# Fitting a helical minibinder to a bacterial nucleotidyltransferase domain-containing protein

The surface covered by the binder combined exposed isoleucines flanked by charged residues, an acidic patch, and a stretch of phenylalanine and proline side chains. It belonged to a bacterial nucleotidyltransferase domain-containing protein, and the binder was a three-helix design of 82 residues.

Target sequence: MATIPNKIKNIIFEFINELEKNNIPIDEIFLFGSYAKGNYTPESDIDLLIVSPIFQGDIIEDKKKIRKYILKISSYLEIIPCSRKEFQKKNPFIKEITKKGLKITPSNTTFQ

Starting binder sequence: SAEDDEIIAEIKAILKKRAKTIRDPVKGAPFSEEEKQGLLNAFLSLANQLLEKYKGNPRIVKEIEEWKKEYSQKMIEVFRAH

All structures and outcomes described here were computational predictions, untested by experiment.

At the start, the binder's E10, I14, L50 and K53 gathered around the target helix carrying I59 and I60. Binder K17 formed salt bridges with target D45 and D47, while binder R18, T21, I22 and L39 covered the target's P92 and F93. Each candidate was made from the current lead, the best design up to that point, and compared with it.

## The I60 patch and the helix behind the interface

The first candidate carried K53R in helix 2, where the lysine had rested against target D58 and I60 and formed salt bridges with D58 and E61. It scored below the starting design. Arginine kept those salt bridges but came close to target K64, so repulsion between positive charges may have been the cost.

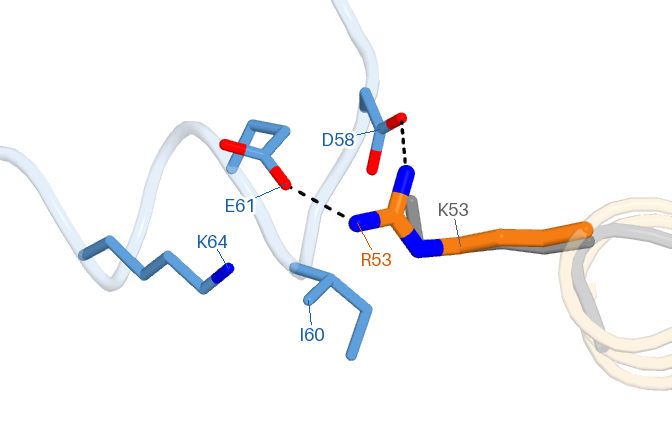
K53R beside target D58, I60, E61 and K64, with the old side chain in gray, the new one in orange and target residues in blue. Here and below, any dashes link polar atoms that lie close in one sampled model; the text counts only contacts that most of the models share.

L50Y replaced a helix 2 leucine that lay against target I60. The result was a far poorer predicted binder. Tyrosine still reached I60, as binder I11 now did, but binder E10, I14 and T21 lost their respective contacts with target R67, K63 and F32. The bulkier ring probably disturbed the seating of helix 1.

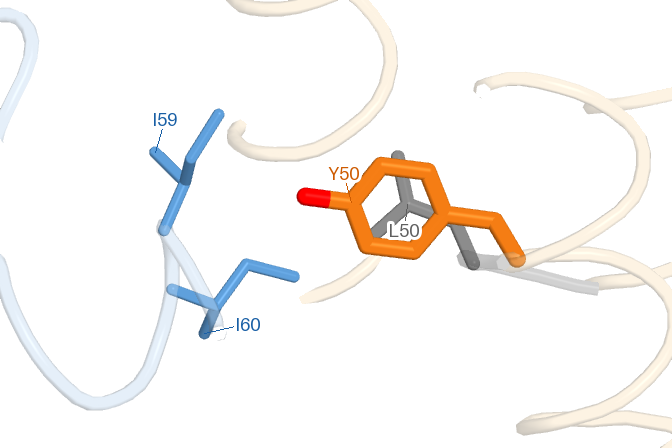
L50Y with target I59 and I60.

M75L changed a helix 3 methionine that had no lasting contact with the target. This candidate scored above the starting design and became the current lead. Leucine made no stable contact either, so the interface did not explain the gain. Better packing within the binder was one possibility.

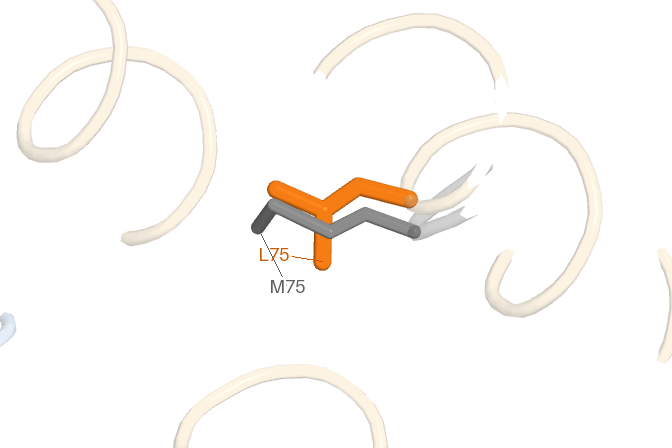
M75L, with no target residue near enough to draw.

On the M75L background, L50R put a charged side chain in place of the leucine covering target I60. It scored far below the current lead, and the binder could no longer be placed on the target with confidence. Together with the tyrosine result, this suggested that the site suited a compact, nonpolar residue.

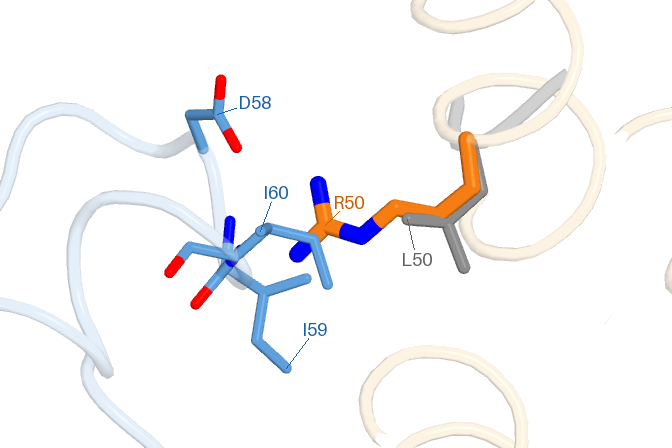
L50R laid onto the earlier design's pose, with target D58, I59 and I60.

K53H exchanged the lysine that touched target I60 and paired with D58 and E61. Histidine gave a poorer predicted binder. It contacted the same residues and hydrogen-bonded to D58, but the salt bridges disappeared. Nearby, binder L46 and Q49 gained contacts with target I59, while binder E10 left target I60 and binder I14 left I59. Lysine seemed to offer a charge that histidine largely lacks, without arginine's approach to target K64.

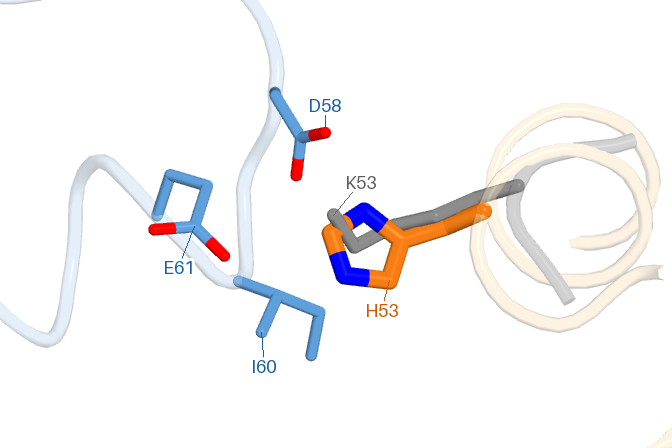
K53H with target D58, I60 and E61.

## Around P92 and F93, and beside G57

In helix 1, R18K swapped an arginine lying against target F93 for another positive residue. The candidate scored far below the current lead. Lysine still touched F93, but binder T21 lost that ring, and contacts around target K63 rearranged. Charge alone was apparently insufficient, perhaps because arginine's flat guanidinium group suits an aromatic neighbor.

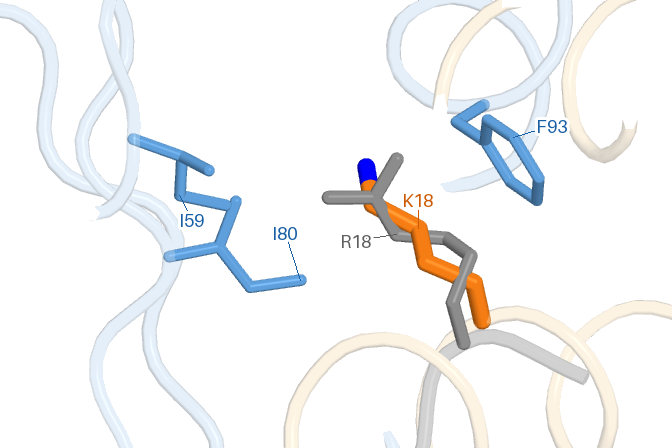
R18K with target I59, I80 and F93.

R18A cut the same F93-contacting arginine back to a methyl group. This too was a far poorer predicted binder. Alanine remained against F93, and binder E10 and A42 picked up contacts, yet binder T21 again came away from the ring. Both replacements suggested that arginine helped hold this stretch of helix in position.

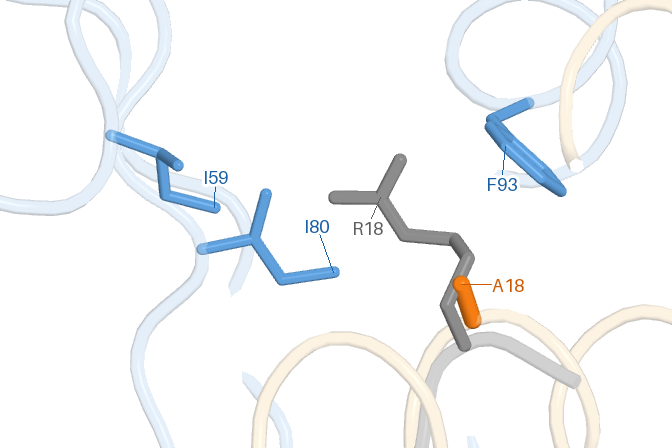
R18A with target I59, I80 and F93.

Q49L altered a helix 2 glutamine that only grazed target G57. It scored about level with the current lead and was not kept. Leucine found no consistent partner, so its added hydrophobic surface probably had little to bury against.

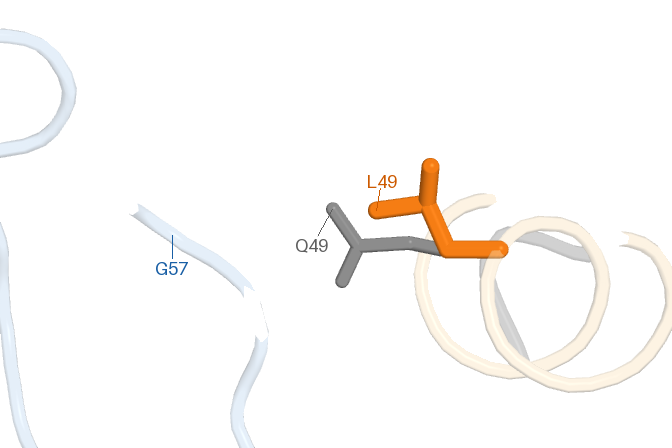
Q49L with target G57.

L39N put a polar residue of similar size where a helix 2 leucine had packed against target P92. Predicted binding was far poorer. Asparagine only brushed target P92, F93 and E96, and a new contact between binder A42 and P92 did not compensate. A proline ring offers a nonpolar face, which leucine presumably covered better than an amide could.

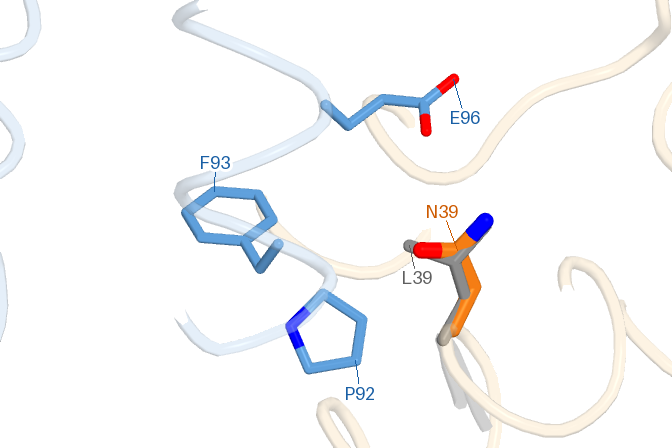
L39N with target P92, F93 and E96.

## The start of helix 1 and the surface of helix 3

E6Q removed the charge from a helix 1 glutamate with no persistent target contact. The candidate scored much like the current lead, so E6 stayed. Glutamine did not engage the target either, consistent with a position that mattered little to the interface.

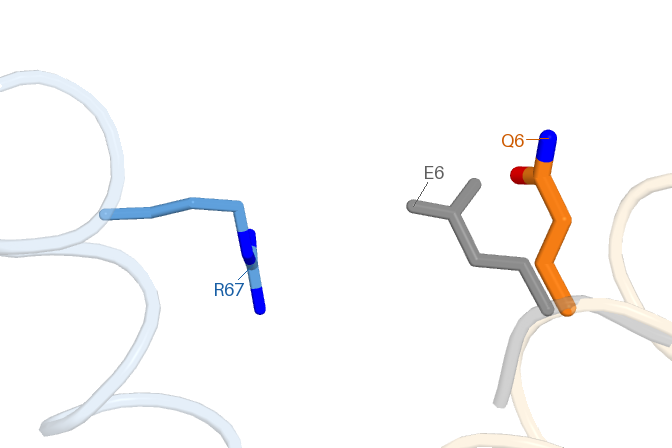
E6Q with target R67.

V61R introduced a long, charged side chain at a helix 3 valine that stood clear of the target. Predicted binding was essentially unchanged, and the mutation was dropped. Arginine also made no lasting contact, probably because the target was out of reach.

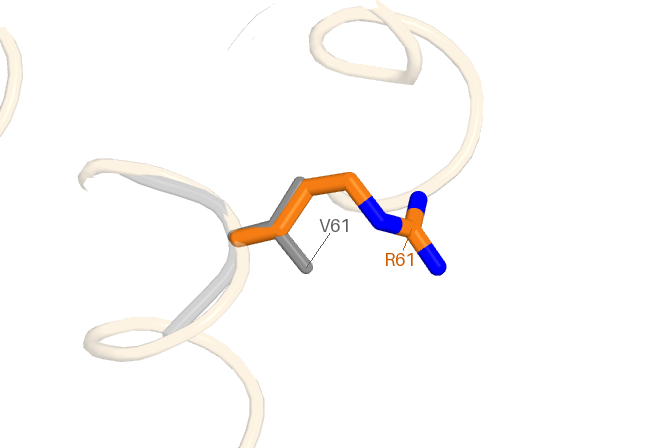
V61R, with no target residue near enough to draw.

E10K reversed the charge of a helix 1 glutamate that leaned on target I60. It scored far below the current lead, and no reliable bound arrangement emerged. The glutamate had paired with target R67 in the starting design, and target K63 was also close, so a lysine here probably met repulsion.

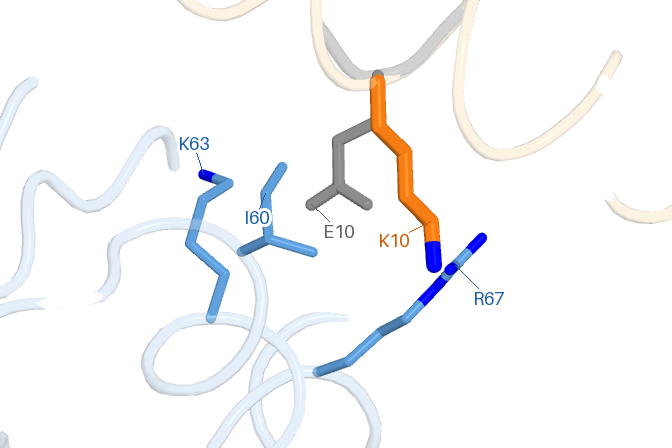
E10K laid onto the earlier design's pose, with target I60, K63 and R67.

## The end of helix 1 and the adjoining loop

P25W placed a large aromatic residue near the end of helix 1, where proline had made no stable contact with the target. The candidate scored far above the current lead and replaced it, so later candidates were built on M75L+P25W. Tryptophan lay against target F93, E96 and I97, probably extending the buried surface around F93. Removing proline, which cannot donate a backbone hydrogen bond, may also have helped the helix.

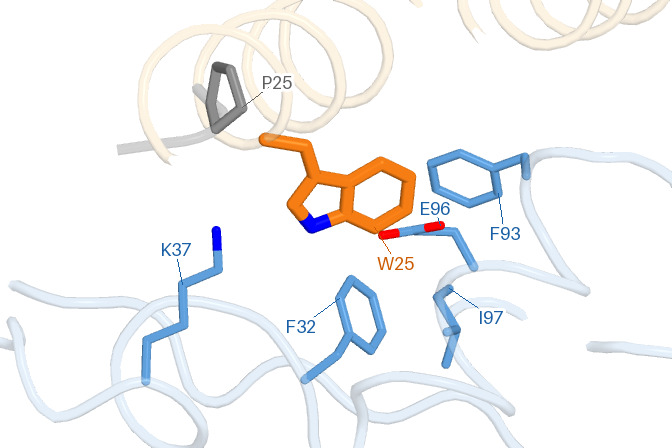
P25W with target F32, K37, F93, E96 and I97.

Next door, D24N neutralized an aspartate that had only glancing contact with target K37. It was neither a better nor a poorer predicted binder, and D24 remained. Asparagine touched K37 just as lightly, suggesting that the opposite charges had contributed little.

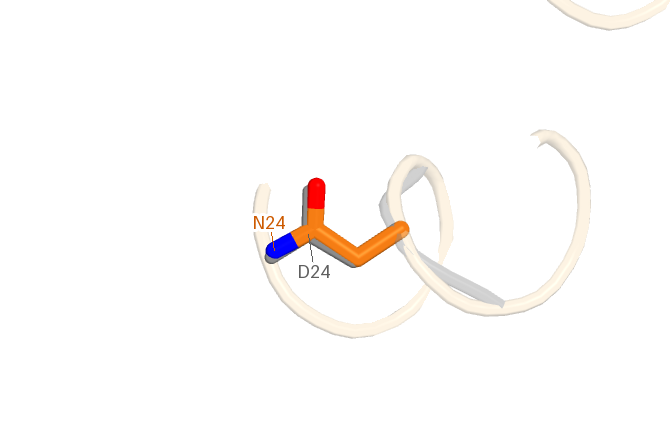
D24N, with no target residue near enough to draw.

F31Y added a hydroxyl to the loop phenylalanine resting on target E96. The candidate scored on a par with the current lead and was not adopted. Tyrosine kept the packing and added hydrogen bonds to target E96 and K100. Such bonds compete with water, which may be why they brought no net gain.

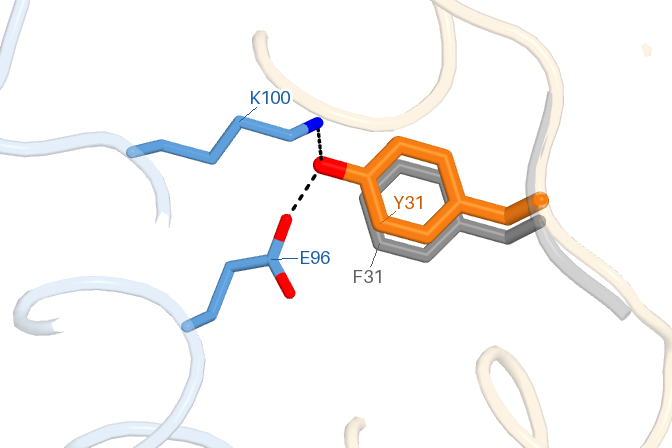
F31Y with target E96 and K100.

## Facing I59 and K63

I14V shortened the helix 1 isoleucine that sat against target I59 and K63. Predicted binding held about steady, and I14 was retained. Valine reached the same residues, so a slightly smaller branched side chain appeared sufficient.

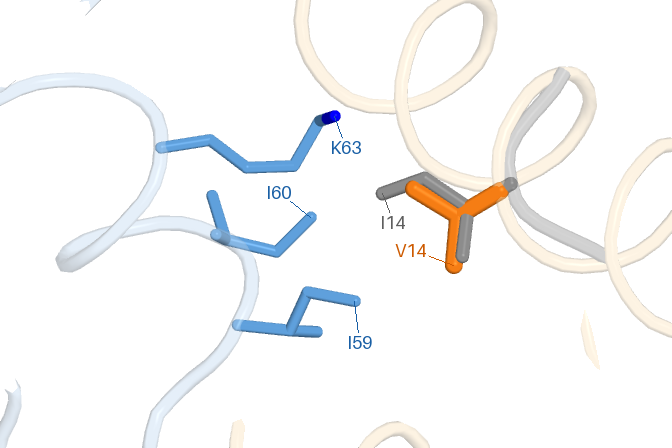
I14V with target I59, I60 and K63.

## The surface from N91 to I97

A42S added a hydroxyl to a helix 2 alanine that skimmed target N91, P92 and F93. It scored about the same as the current lead and was set aside. Serine's contacts were equally faint, as though the hydroxyl had room but no useful partner.

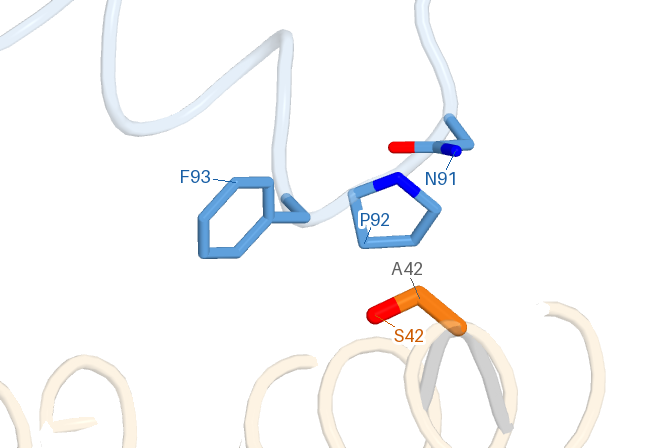
A42S with target N91, P92 and F93.

W25F put a smaller ring in place of the tryptophan covering target F93, E96 and I97. The candidate was a comparable predicted binder, and the current lead stood. Phenylalanine held F93 and E96 but lost I97, which suggested that reaching I97 was dispensable.

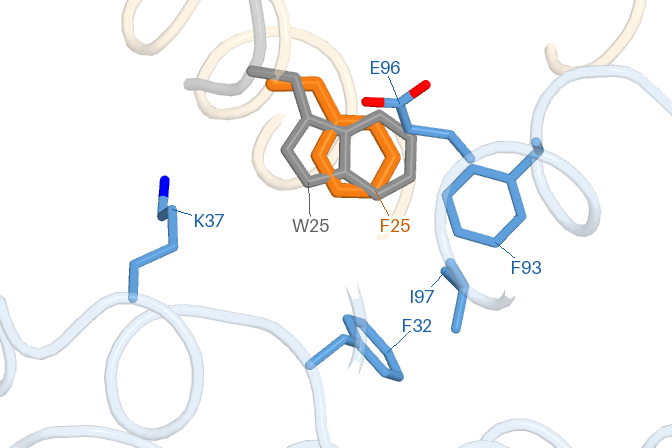
W25F with target F32, K37, F93, E96 and I97.

W25I replaced that same tryptophan with a branched aliphatic residue. It also scored about level with the current lead, so W25 stayed. Isoleucine packed against target F93 and E96, indicating that an aromatic ring was not required. The gain over proline could have come from nonpolar coverage of those residues, a more favorable backbone, or both.

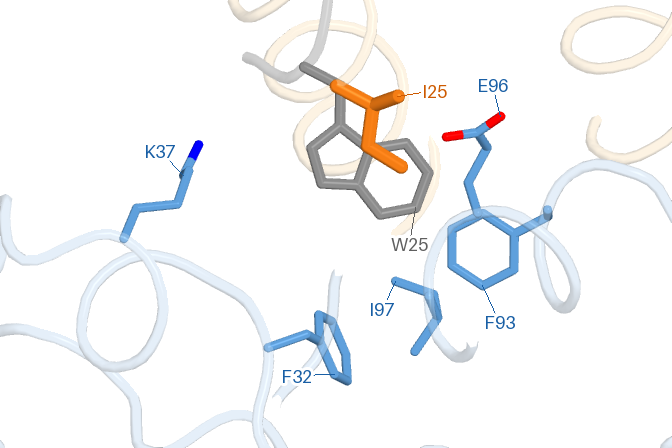
W25I with target F32, K37, F93, E96 and I97.

## The interface as a whole

The best design was M75L+P25W, a far better predicted binder than the start, with a confidently modelled interface.

Final binder sequence: SAEDDEIIAEIKAILKKRAKTIRDWVKGAPFSEEEKQGLLNAFLSLANQLLEKYKGNPRIVKEIEEWKKEYSQKLIEVFRAH

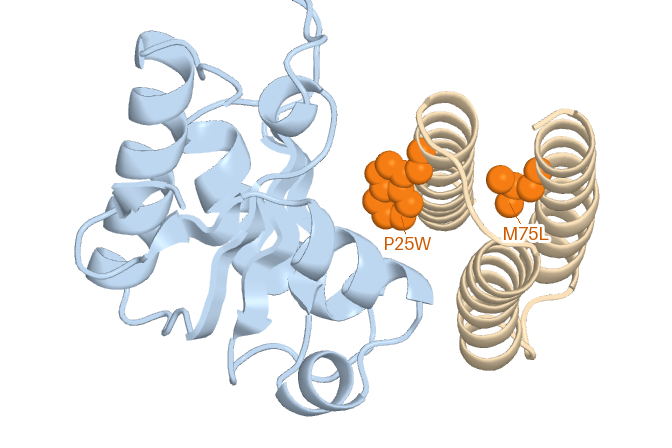
The whole final complex, with the target in pale blue, the binder in pale orange and the side chains changed by M75L+P25W as orange spheres.

Around target I59 and I60, the predictions favored compact nonpolar packing bordered by matching charges. On the binder, that meant leucine at 50, isoleucine or valine at 14, glutamate at 10 facing target R67, and lysine at 53 facing target D58 and E61. Binder K17 still paired with target D45 and D47, though it was never varied.

Around target P92 and F93, they favored arginine at binder position 18, leucine at 39, and a sizeable hydrophobic residue at 25, where tryptophan, phenylalanine and isoleucine fared alike. Binder T21 and I22 also covered F93 but went untested, and either phenylalanine or tyrosine served at 31. Away from the interface, leucine was preferred to methionine at 75.

The predictions disfavored tyrosine or arginine at 50, a positive charge at 10, a polar amide at 39 and proline at 25. They also warned against treating lysine and arginine as interchangeable at 18 or 53, or giving up the long basic side chain at either. Small polar adjustments at the rim made little difference to predicted binding, even when they added hydrogen bonds.